Student: The target is the flagellar FliJ protein from Rhodospirillales: MTALDQLVRVHRWNLDEKRQKLAELERLRERLVGNISVLDAELQREKEVAAVSDVTSIALPAFIRATLERRKKIEESVAEVDRSIAAARDEITDAFQEFKKYETAHGNHQRREAQKHSKREQAVADEIGLELHRRQVASGS

The starting minibinder is: GITMKDAMEFNKVASAFEESGYKDEDLGEKVKAGIIRLAKKSPKAKHIEEMAKKAKTLAQLAPVLKEFLVWLNGEIDKMPAESKRRHQ

Modelled complex:
């Protein structure tokens, strides 16, 4: 095992860790947006009940104010998560560029080693051919 | 313990040393110092720390580096499992 082999490995793991962080943030965002949808549905349901109930109709303005306040707090959380997502995407871009740099260096190293091996094999084959030619010339004489 | 950042920084220097054919003295000193520093973080790597301290030539350092990389690879394997355990 070489240090270059290990370097590619650790940078791949770093990239994967940052991708996992982004996925966690995206799931959080999805949950928060879902909570907003639940609040909007609750508000609509309460309006429909208030249309047929004197008690519910009296309570509707306070319910609307409370629901909109909760909704506003969740919207603020979504905005914060969106900033975190943007930062996480930038980290992934940087981590991907680092990983690709070392993946390319590893590929170049492997290519150079294969070329050295091929040159050694050709040199051995050339020596065998020269020796066979020398033997043919000697026996023809 | 050994962090992923530790592994990244060490392997960057060690890769350059390997590319020099284990002949660059400045990179060799950095590799030696890095092995000593990181091996101190684990009692199981004490023998590697001692071998690095005893290496007086680049030729003596090269096999120490090869043994350290095997050990470090095992430490890297532990990182995802330890991370999962901490989050449970």
């Amino acid at each position: 095992m070489t240090a270059l082999d290990q370097l590619v490995r650790v940078h791949r793991w770093n990239l994967d860790e940052k991708r996992q962080k982004l996925a966690e943030l995206e799931r959080l965002r999805e949950r928060l947006v879902g909570n907003i949808s639940v609040l909007d549905a609750e508000l609509q349901r309460e309006k429909e009940v208030a249309a047929v109930s004197d008690v519910t109709s009296i309570a509707l303005p306070a319910f609307i104010r409370a629901t909109l306040e909760r909704r506003k707090k969740i919207e603020e959380s979504v905005a914060e998560v969106d900033r975190s997502i943007a930062a996480a995407r930038d980290e992934i871009t940087d981590a991907f560029q680092e990983f690709k740099k070392y993946e390319t260096a590893h590929g170049n190293h492997q290519r150079r080693e294969a070329q050295k091996h091929s040159k050694r094999e050709q040199a051995v084959a050339d020596e065998i051919g020269l020796e066979l030619h020398r033997r043919q010339v000697a026996s023809g004489s | 313990g050994i962090t992923m950042k530790d592994a990244m920084e060490f392997n960057k220097v060690a890769s350059a040393f390997e590319e020099s054919g284990y002949k660059d003295e400045d990179l060799g000193e950095k590799v030696k110092a890095g092995i000593i520093r990181l091996a101190k973080k684990s009692p199981k790597a004490k023998h590697i720390e001692e071998m690095a301290k005893k290496a007086k030539t680049l030729a003596q350092l090269a096999p120490v580096l090869k043994e350290f990389l095997v050990w470090l690879n095992g430490e890297i394997d532990k990182m995802p499992a330890e991370s999962k355990r901490r989050h449970q």

Tutor: All structures and binding effects here are model predictions, and experiments might show otherwise.

Student: Give me a call on Met4→Glu + Leu69→Val + Asn73→Asp: keep, cut, or indifferent?

Tutor: Cut; predicted binding worsens sharply, with no dependable placement. In binder helix 1, Met4 covered target Val10 and Trp13. In helix 4, Leu69 met target Thr2 and Ala3, and Asn73 hydrogen-bonded to target Arg9. Losing nonpolar bulk may hurt.

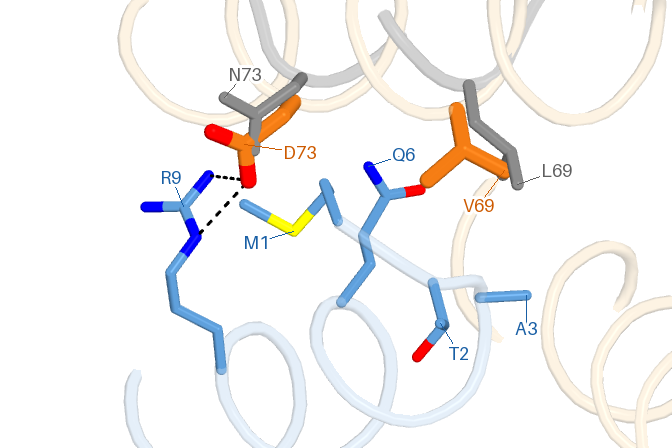
Leu69→Val and Asn73→Asp near target Ala3 and Arg9, with old side chains gray, new ones orange and target residues blue. These views use one predicted model apiece and draw its polar contacts as dashes; the text follows the consensus of the predictions, so the two can differ.

Student: What is the expected outcome of Asn11→Met + Lys12→Leu + Glu18→Gln?

Tutor: Probably greatly diminished binding. In helix 1, Leu12 settles against target Leu7 and Tyr102, but Met11 gives up asparagine's hydrogen bond to target Gln6. Gln18 retains a hydrogen bond to target Ala3's backbone, though without glutamate's charge.

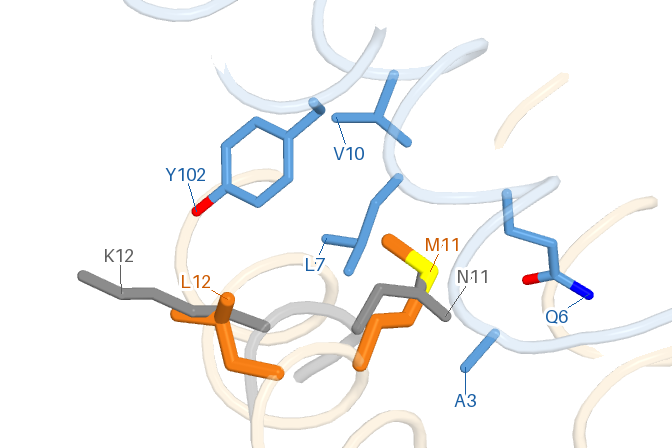
Asn11→Met and Lys12→Leu beside target Gln6, Leu7 and Tyr102.

Student: Does Asn73→Tyr + Asp77→Trp give better affinity than the best design so far?

Tutor: No, far poorer predicted affinity, and docking becomes uncertain. The aromatics replace a hydrogen bond and a salt bridge to target Arg9, which presumably prefers small polar partners.

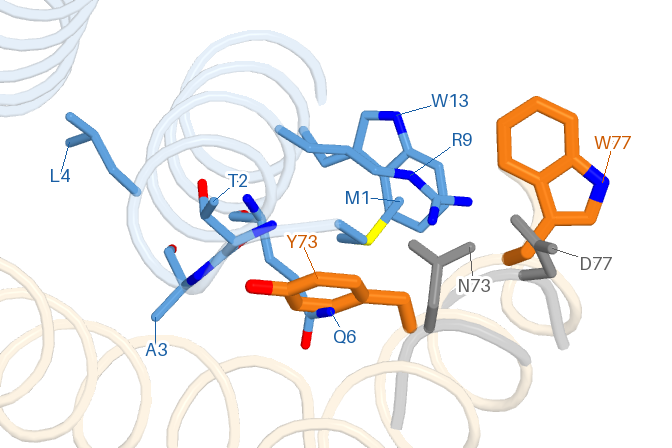
Asn73→Tyr and Asp77→Trp near target Arg9, overlaid on the earlier pose.

Student: Tell me whether the Met8→Ile + Asn11→Leu + Pro80→Lys mutant gains or loses affinity.

Tutor: It gains predicted affinity, so these mutations carry forward. Ile8 keeps target Val10 while releasing His11 and Asn14. Leu11 lies against target Ala3, Gln6 and Leu7, a largely nonpolar patch that may repay the lost hydrogen bond. Lys80 still meets target Trp13, and removing proline could steady helix 4.

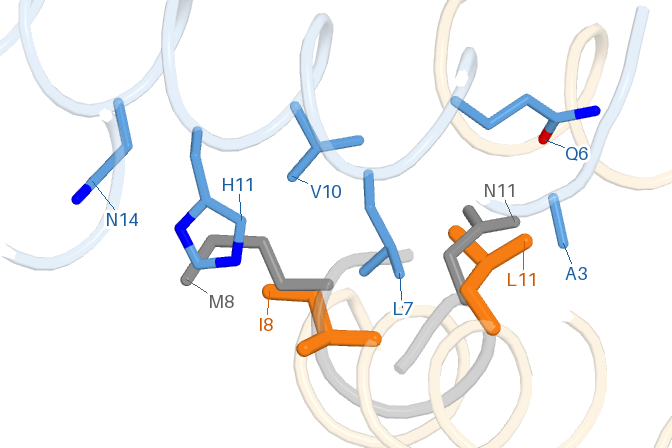
Asn11→Leu and Met8→Ile beside target Ala3, Leu7 and Val10.

Student: With Met4→Val + Glu18→Phe + His87→Phe, is binding tightened or loosened?

Tutor: Much loosened, by the look of the prediction, which finds no reliable arrangement. Valine may fall short of target Trp13, and Phe18 cannot hydrogen-bond to target Ala3. His87, late in helix 4, only grazed target Glu17.

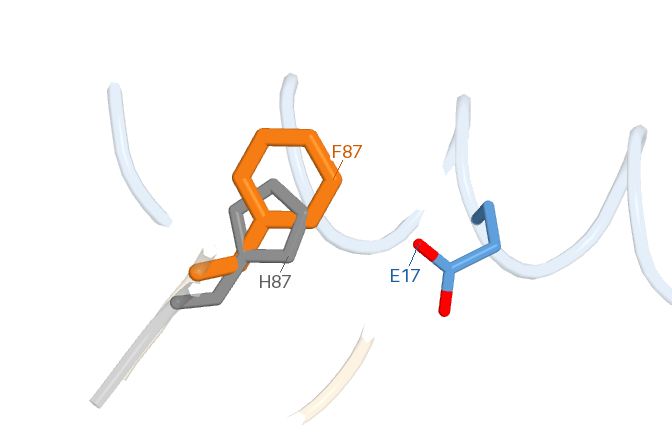
His87→Phe near target Glu17, overlaid on the earlier pose.

Student: Keep, cut, or indifferent on Val13→Ile + Ile76→Leu?

Tutor: Indifferent; predicted binding is flat, so neither stays. Binder position 13 makes no lasting contact. Leu76 keeps target Val10 and adds Trp13, but binder Met4 loses that ring, perhaps an even trade.

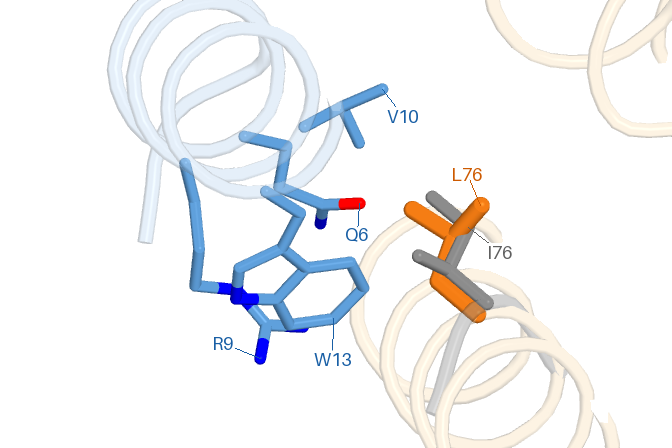
Ile76→Leu beside target Val10 and Trp13.

Student: What should I expect from Lys12→Leu + Ile76→Tyr + Lys80→Tyr?

Tutor: Probably diminished binding. Leu12 engages target Leu7 and Tyr102, Tyr76 adds target Gln6, and Tyr80 keeps target Trp13. However, binder Ser15 and Ser83 lose contacts, so the rings may disturb the fit.

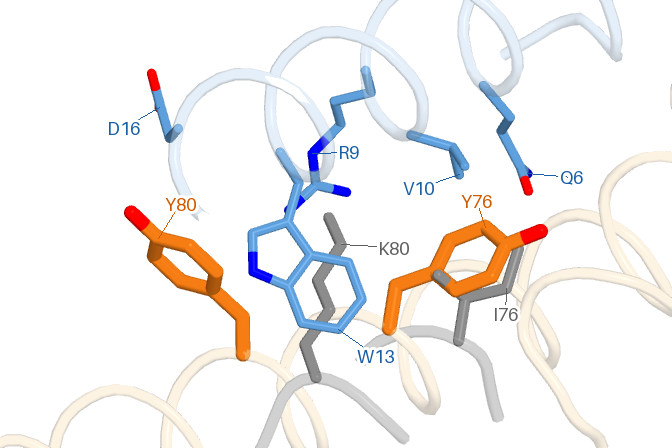
Lys80→Tyr and Ile76→Tyr near target Gln6, Val10 and Trp13.

Student: Does Glu18→Ala + Asn73→Asp improve affinity?

Tutor: No, predicted affinity is much poorer, with no trustworthy docking. Alanine cannot reproduce Glu18's hydrogen bond to target Ala3, and aspartate puts charge where Asn73 rested against target Gln6. Either could be responsible.

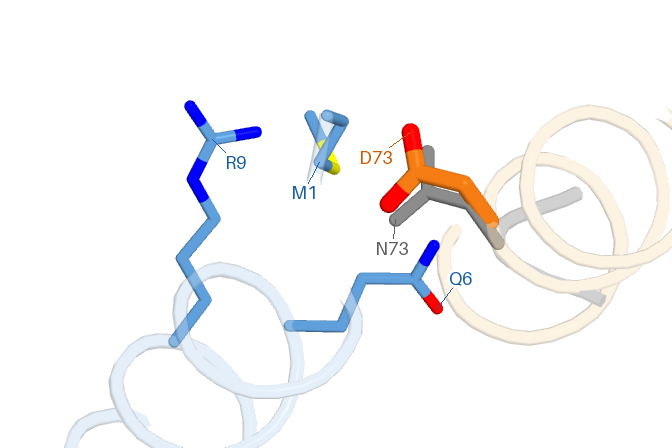
Asn73→Asp near target Gln6 and Arg9.

Student: Does Glu18→Phe + Glu19→Asp + Asn73→Ile gain or lose affinity?

Tutor: It loses heavily in the prediction, and the binder relocates. Phe18 now meets target Ile58 and Ala59, Ile73 lies near target Leu43 and Leu60, and Glu19's salt bridge to target Arg112 disappears. Polar contacts may help specify the original site.

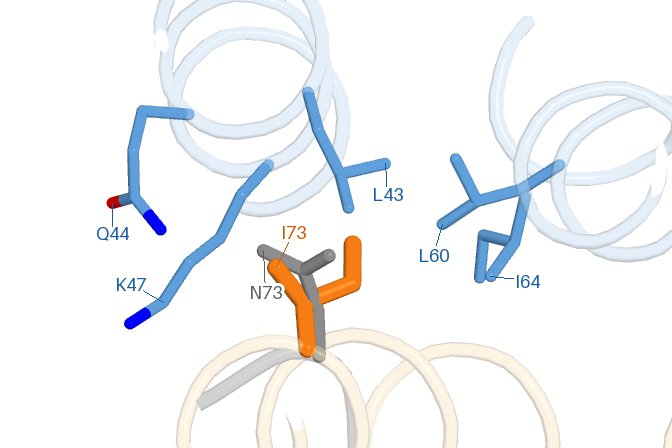
Asn73→Ile near target Leu43, Leu60 and Ile64, with the old binder overlaid on the new pose.

Student: Is binding tightened or loosened by Ser15→Gly + Glu18→Arg + Leu69→Phe?

Tutor: Greatly loosened, the prediction suggests, with placement unresolved. All three original residues touched target Ala3. Glycine can weaken helix 1, arginine reverses a charge, and phenylalanine may crowd the site.

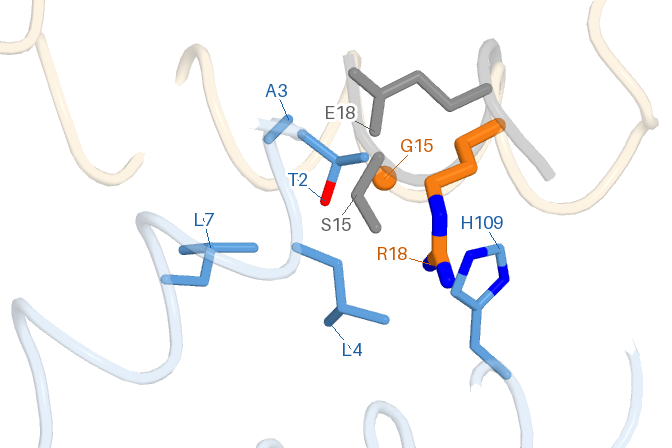
Glu18→Arg and Ser15→Gly near target Thr2, Ala3 and Leu4, overlaid on the earlier pose.

Student: What is your call on Met4→Arg + Ile8→Val?

Tutor: Keep; predicted binding improves, making this the best design so far. Arg4 preserves methionine's contacts with target Val10 and Trp13, adding a hydrogen bond to target Asn14 and a salt bridge to Glu17. Its long stem and charged tip seem suited to this mixed surface. Val8 still touches target Val10, and its share of the gain is unknown.

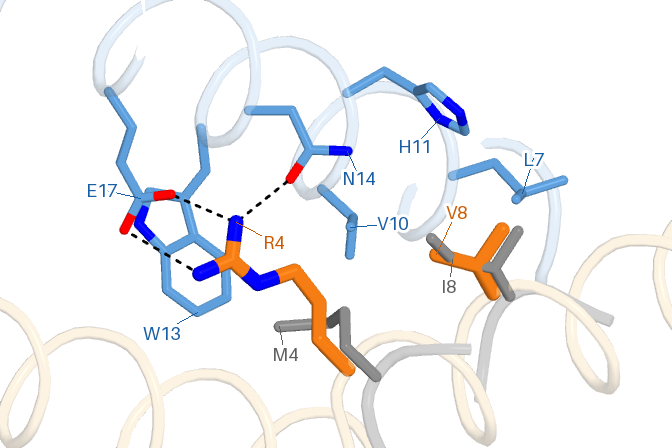
Met4→Arg and Ile8→Val beside target Val10, Trp13, Asn14 and Glu17.

Student: What is the likely outcome of Arg4→Ala + Leu11→Glu?

Tutor: Probably severely diminished binding, with no convincing placement. Alanine removes arginine's reach, while glutamate brings charge to the patch around target Ala3 and Leu7.

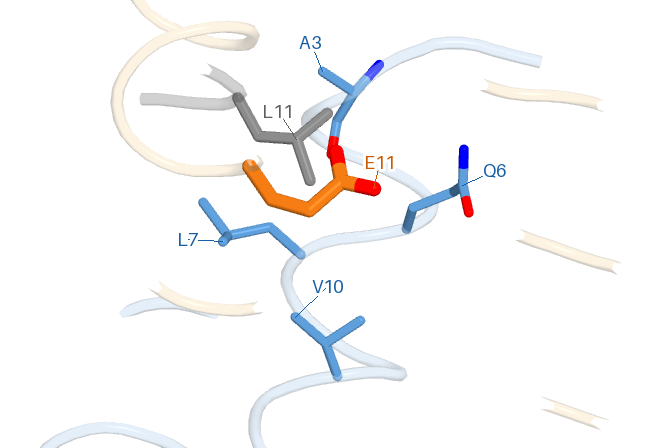
Leu11→Glu near target Ala3, Gln6 and Leu7.

Student: Does Arg4→Ala + Leu11→Met beat the best design so far?

Tutor: No, poorer predicted affinity. Ala4 makes no lasting contact, and Met11 keeps target Gln6 and Leu7 but loses Ala3. Only position 11 differs from the previous mutant, so the milder loss favors methionine over glutamate there.

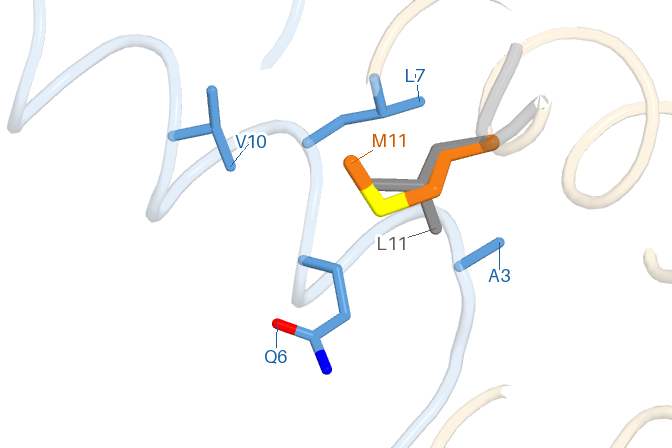
Leu11→Met beside target Ala3, Gln6 and Leu7.

Student: Is affinity gained or lost with Leu11→Thr + Ala14→Lys + Glu18→Gln?

Tutor: Much is lost in the prediction, and docking is uncertain. All three helix 1 positions bordered target Ala3, Ala14 only faintly. Threonine offers less nonpolar surface, lysine adds bulk, and glutamine removes charge; their effects cannot be separated.

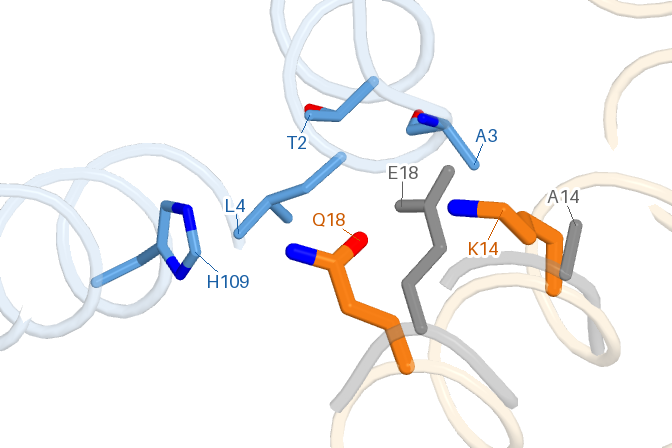
Glu18→Gln and Ala14→Lys near target Thr2 and Ala3, overlaid on the earlier pose.

Student: Does Leu11→Met + Leu69→Ile + Met79→Glu tighten or loosen binding?

Tutor: The prediction points to loosening. Met11 keeps leucine's partners, but the backbone hydrogen bond from binder position 69 to target Gln6 goes, as does binder Ser83's bond to target Glu17. Glu79, in helix 4, still meets target Trp13, which may prefer methionine's nonpolar surface.

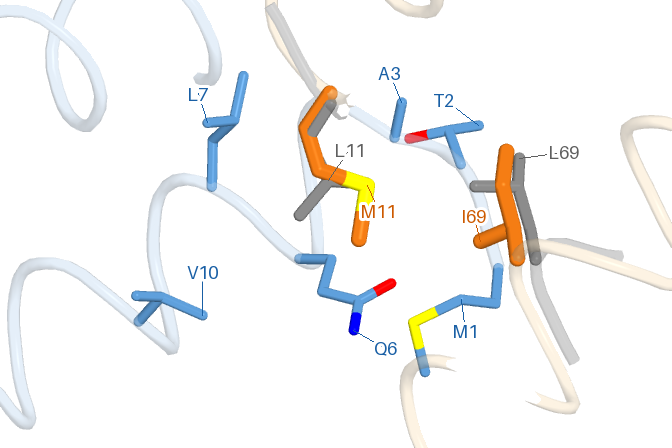
Leu11→Met and Leu69→Ile near target Thr2, Ala3, Gln6 and Leu7.

Student: Should I keep or cut Ser15→Ala + Leu72→Arg?

Tutor: Cut; predicted binding worsens. Binder position 15 shifts from target Ala3 to Leu4, while Arg72, like leucine, merely brushes target Gln6. Binder Val8 trades target Val10 for His11, suggesting a less favorable seating.

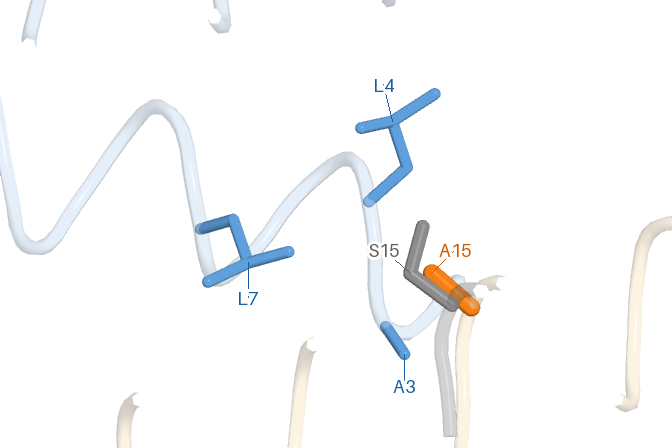
Ser15→Ala beside target Ala3 and Leu4.

Student: What outcome is expected for Ala14→Gly + Glu18→Lys + Leu69→Phe?

Tutor: Probably far weaker binding, without a credible arrangement. Glycine may loosen helix 1, and phenylalanine may crowd target Thr2 and Ala3. Lysine also cannot accept a hydrogen bond from the target's backbone as glutamate can.

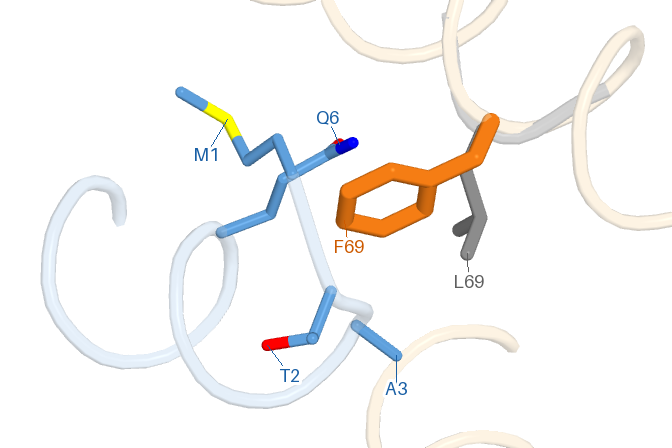
Leu69→Phe near target Thr2, Ala3 and Gln6, overlaid on the earlier pose.

Student: Does Val13→Ile + Ala39→Ser + Lys80→Met give better affinity?

Tutor: No, about equal predicted affinity, so none is adopted. Binder positions 13 and 39, the latter in helix 2, stay clear of the target. Met80 keeps target Trp13 and adds Arg9, suggesting lysine's charge is dispensable.

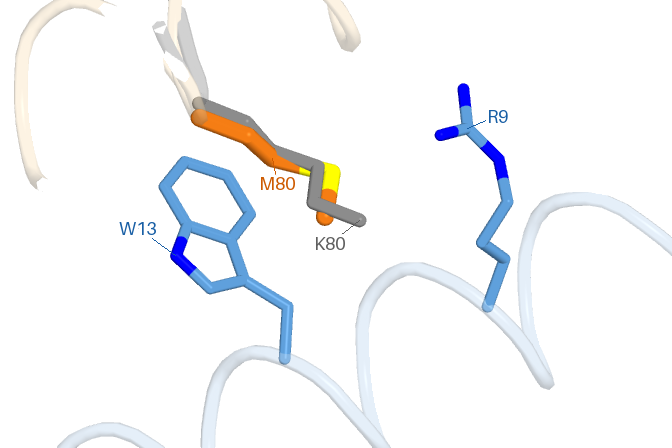
Lys80→Met beside target Arg9 and Trp13.

Student: Does the Leu69→Asn + Met79→Phe mutant gain or lose affinity?

Tutor: It loses predicted affinity. Polar Asn69 only skims target Thr2 and Ala3, where leucine sat firmly. Phe79 loses target Trp13, as does binder Arg4, so an aromatic partner does not guarantee stacking.

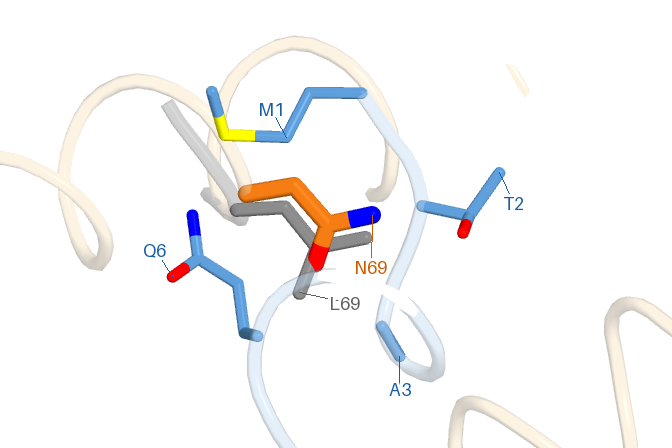
Leu69→Asn near target Thr2, Ala3 and Gln6.

Student: Which design is best overall?

Tutor: The one carrying Met4→Arg + Met8→Val + Asn11→Leu + Pro80→Lys, predicted to bind far better than the start, with a confidently modelled interface: GITRKDAVEFLKVASAFEESGYKDEDLGEKVKAGIIRLAKKSPKAKHIEEMAKKAKTLAQLAPVLKEFLVWLNGEIDKMKAESKRRHQ

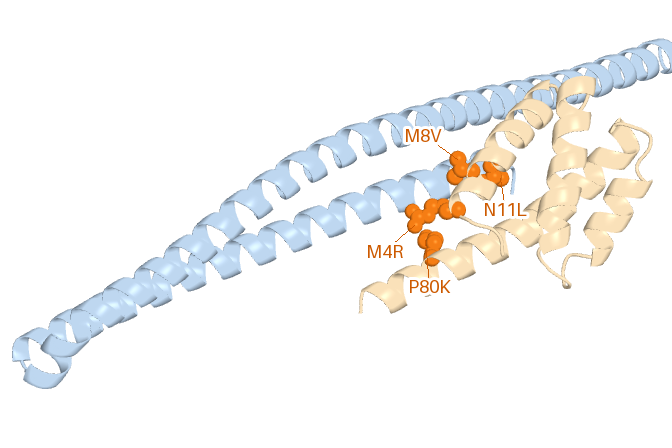
The final complex, with the target pale blue, the binder pale orange and side chains differing from the start as orange spheres.

Student: What does this target want from a binder?

Tutor: The predictions favor binder helices 1 and 4 lying along the target's N-terminal stretch, though mutations came in groups, so individual roles are inferred.

Nonpolar contact comes from leucines at binder positions 11 and 69 around target Ala3, Val8 and Ile76 against target Val10, and Met79 with lysine or methionine at 80 against target Trp13. Binder position 4 suits arginine, which spans that surface to reach target Asn14 and Glu17.

The favored polar contacts pair binder Glu18 with target Ala3's backbone, binder Asn73 and Asp77 with target Arg9, and binder Glu19 with target Arg112. Every mutant replacing Glu18 or Asn73 fares far worse in the predictions. They also argue against shortening position 4, putting charge at 11, replacing Leu69, introducing glycine into helix 1, or crowding helix 4's contact face with aromatics.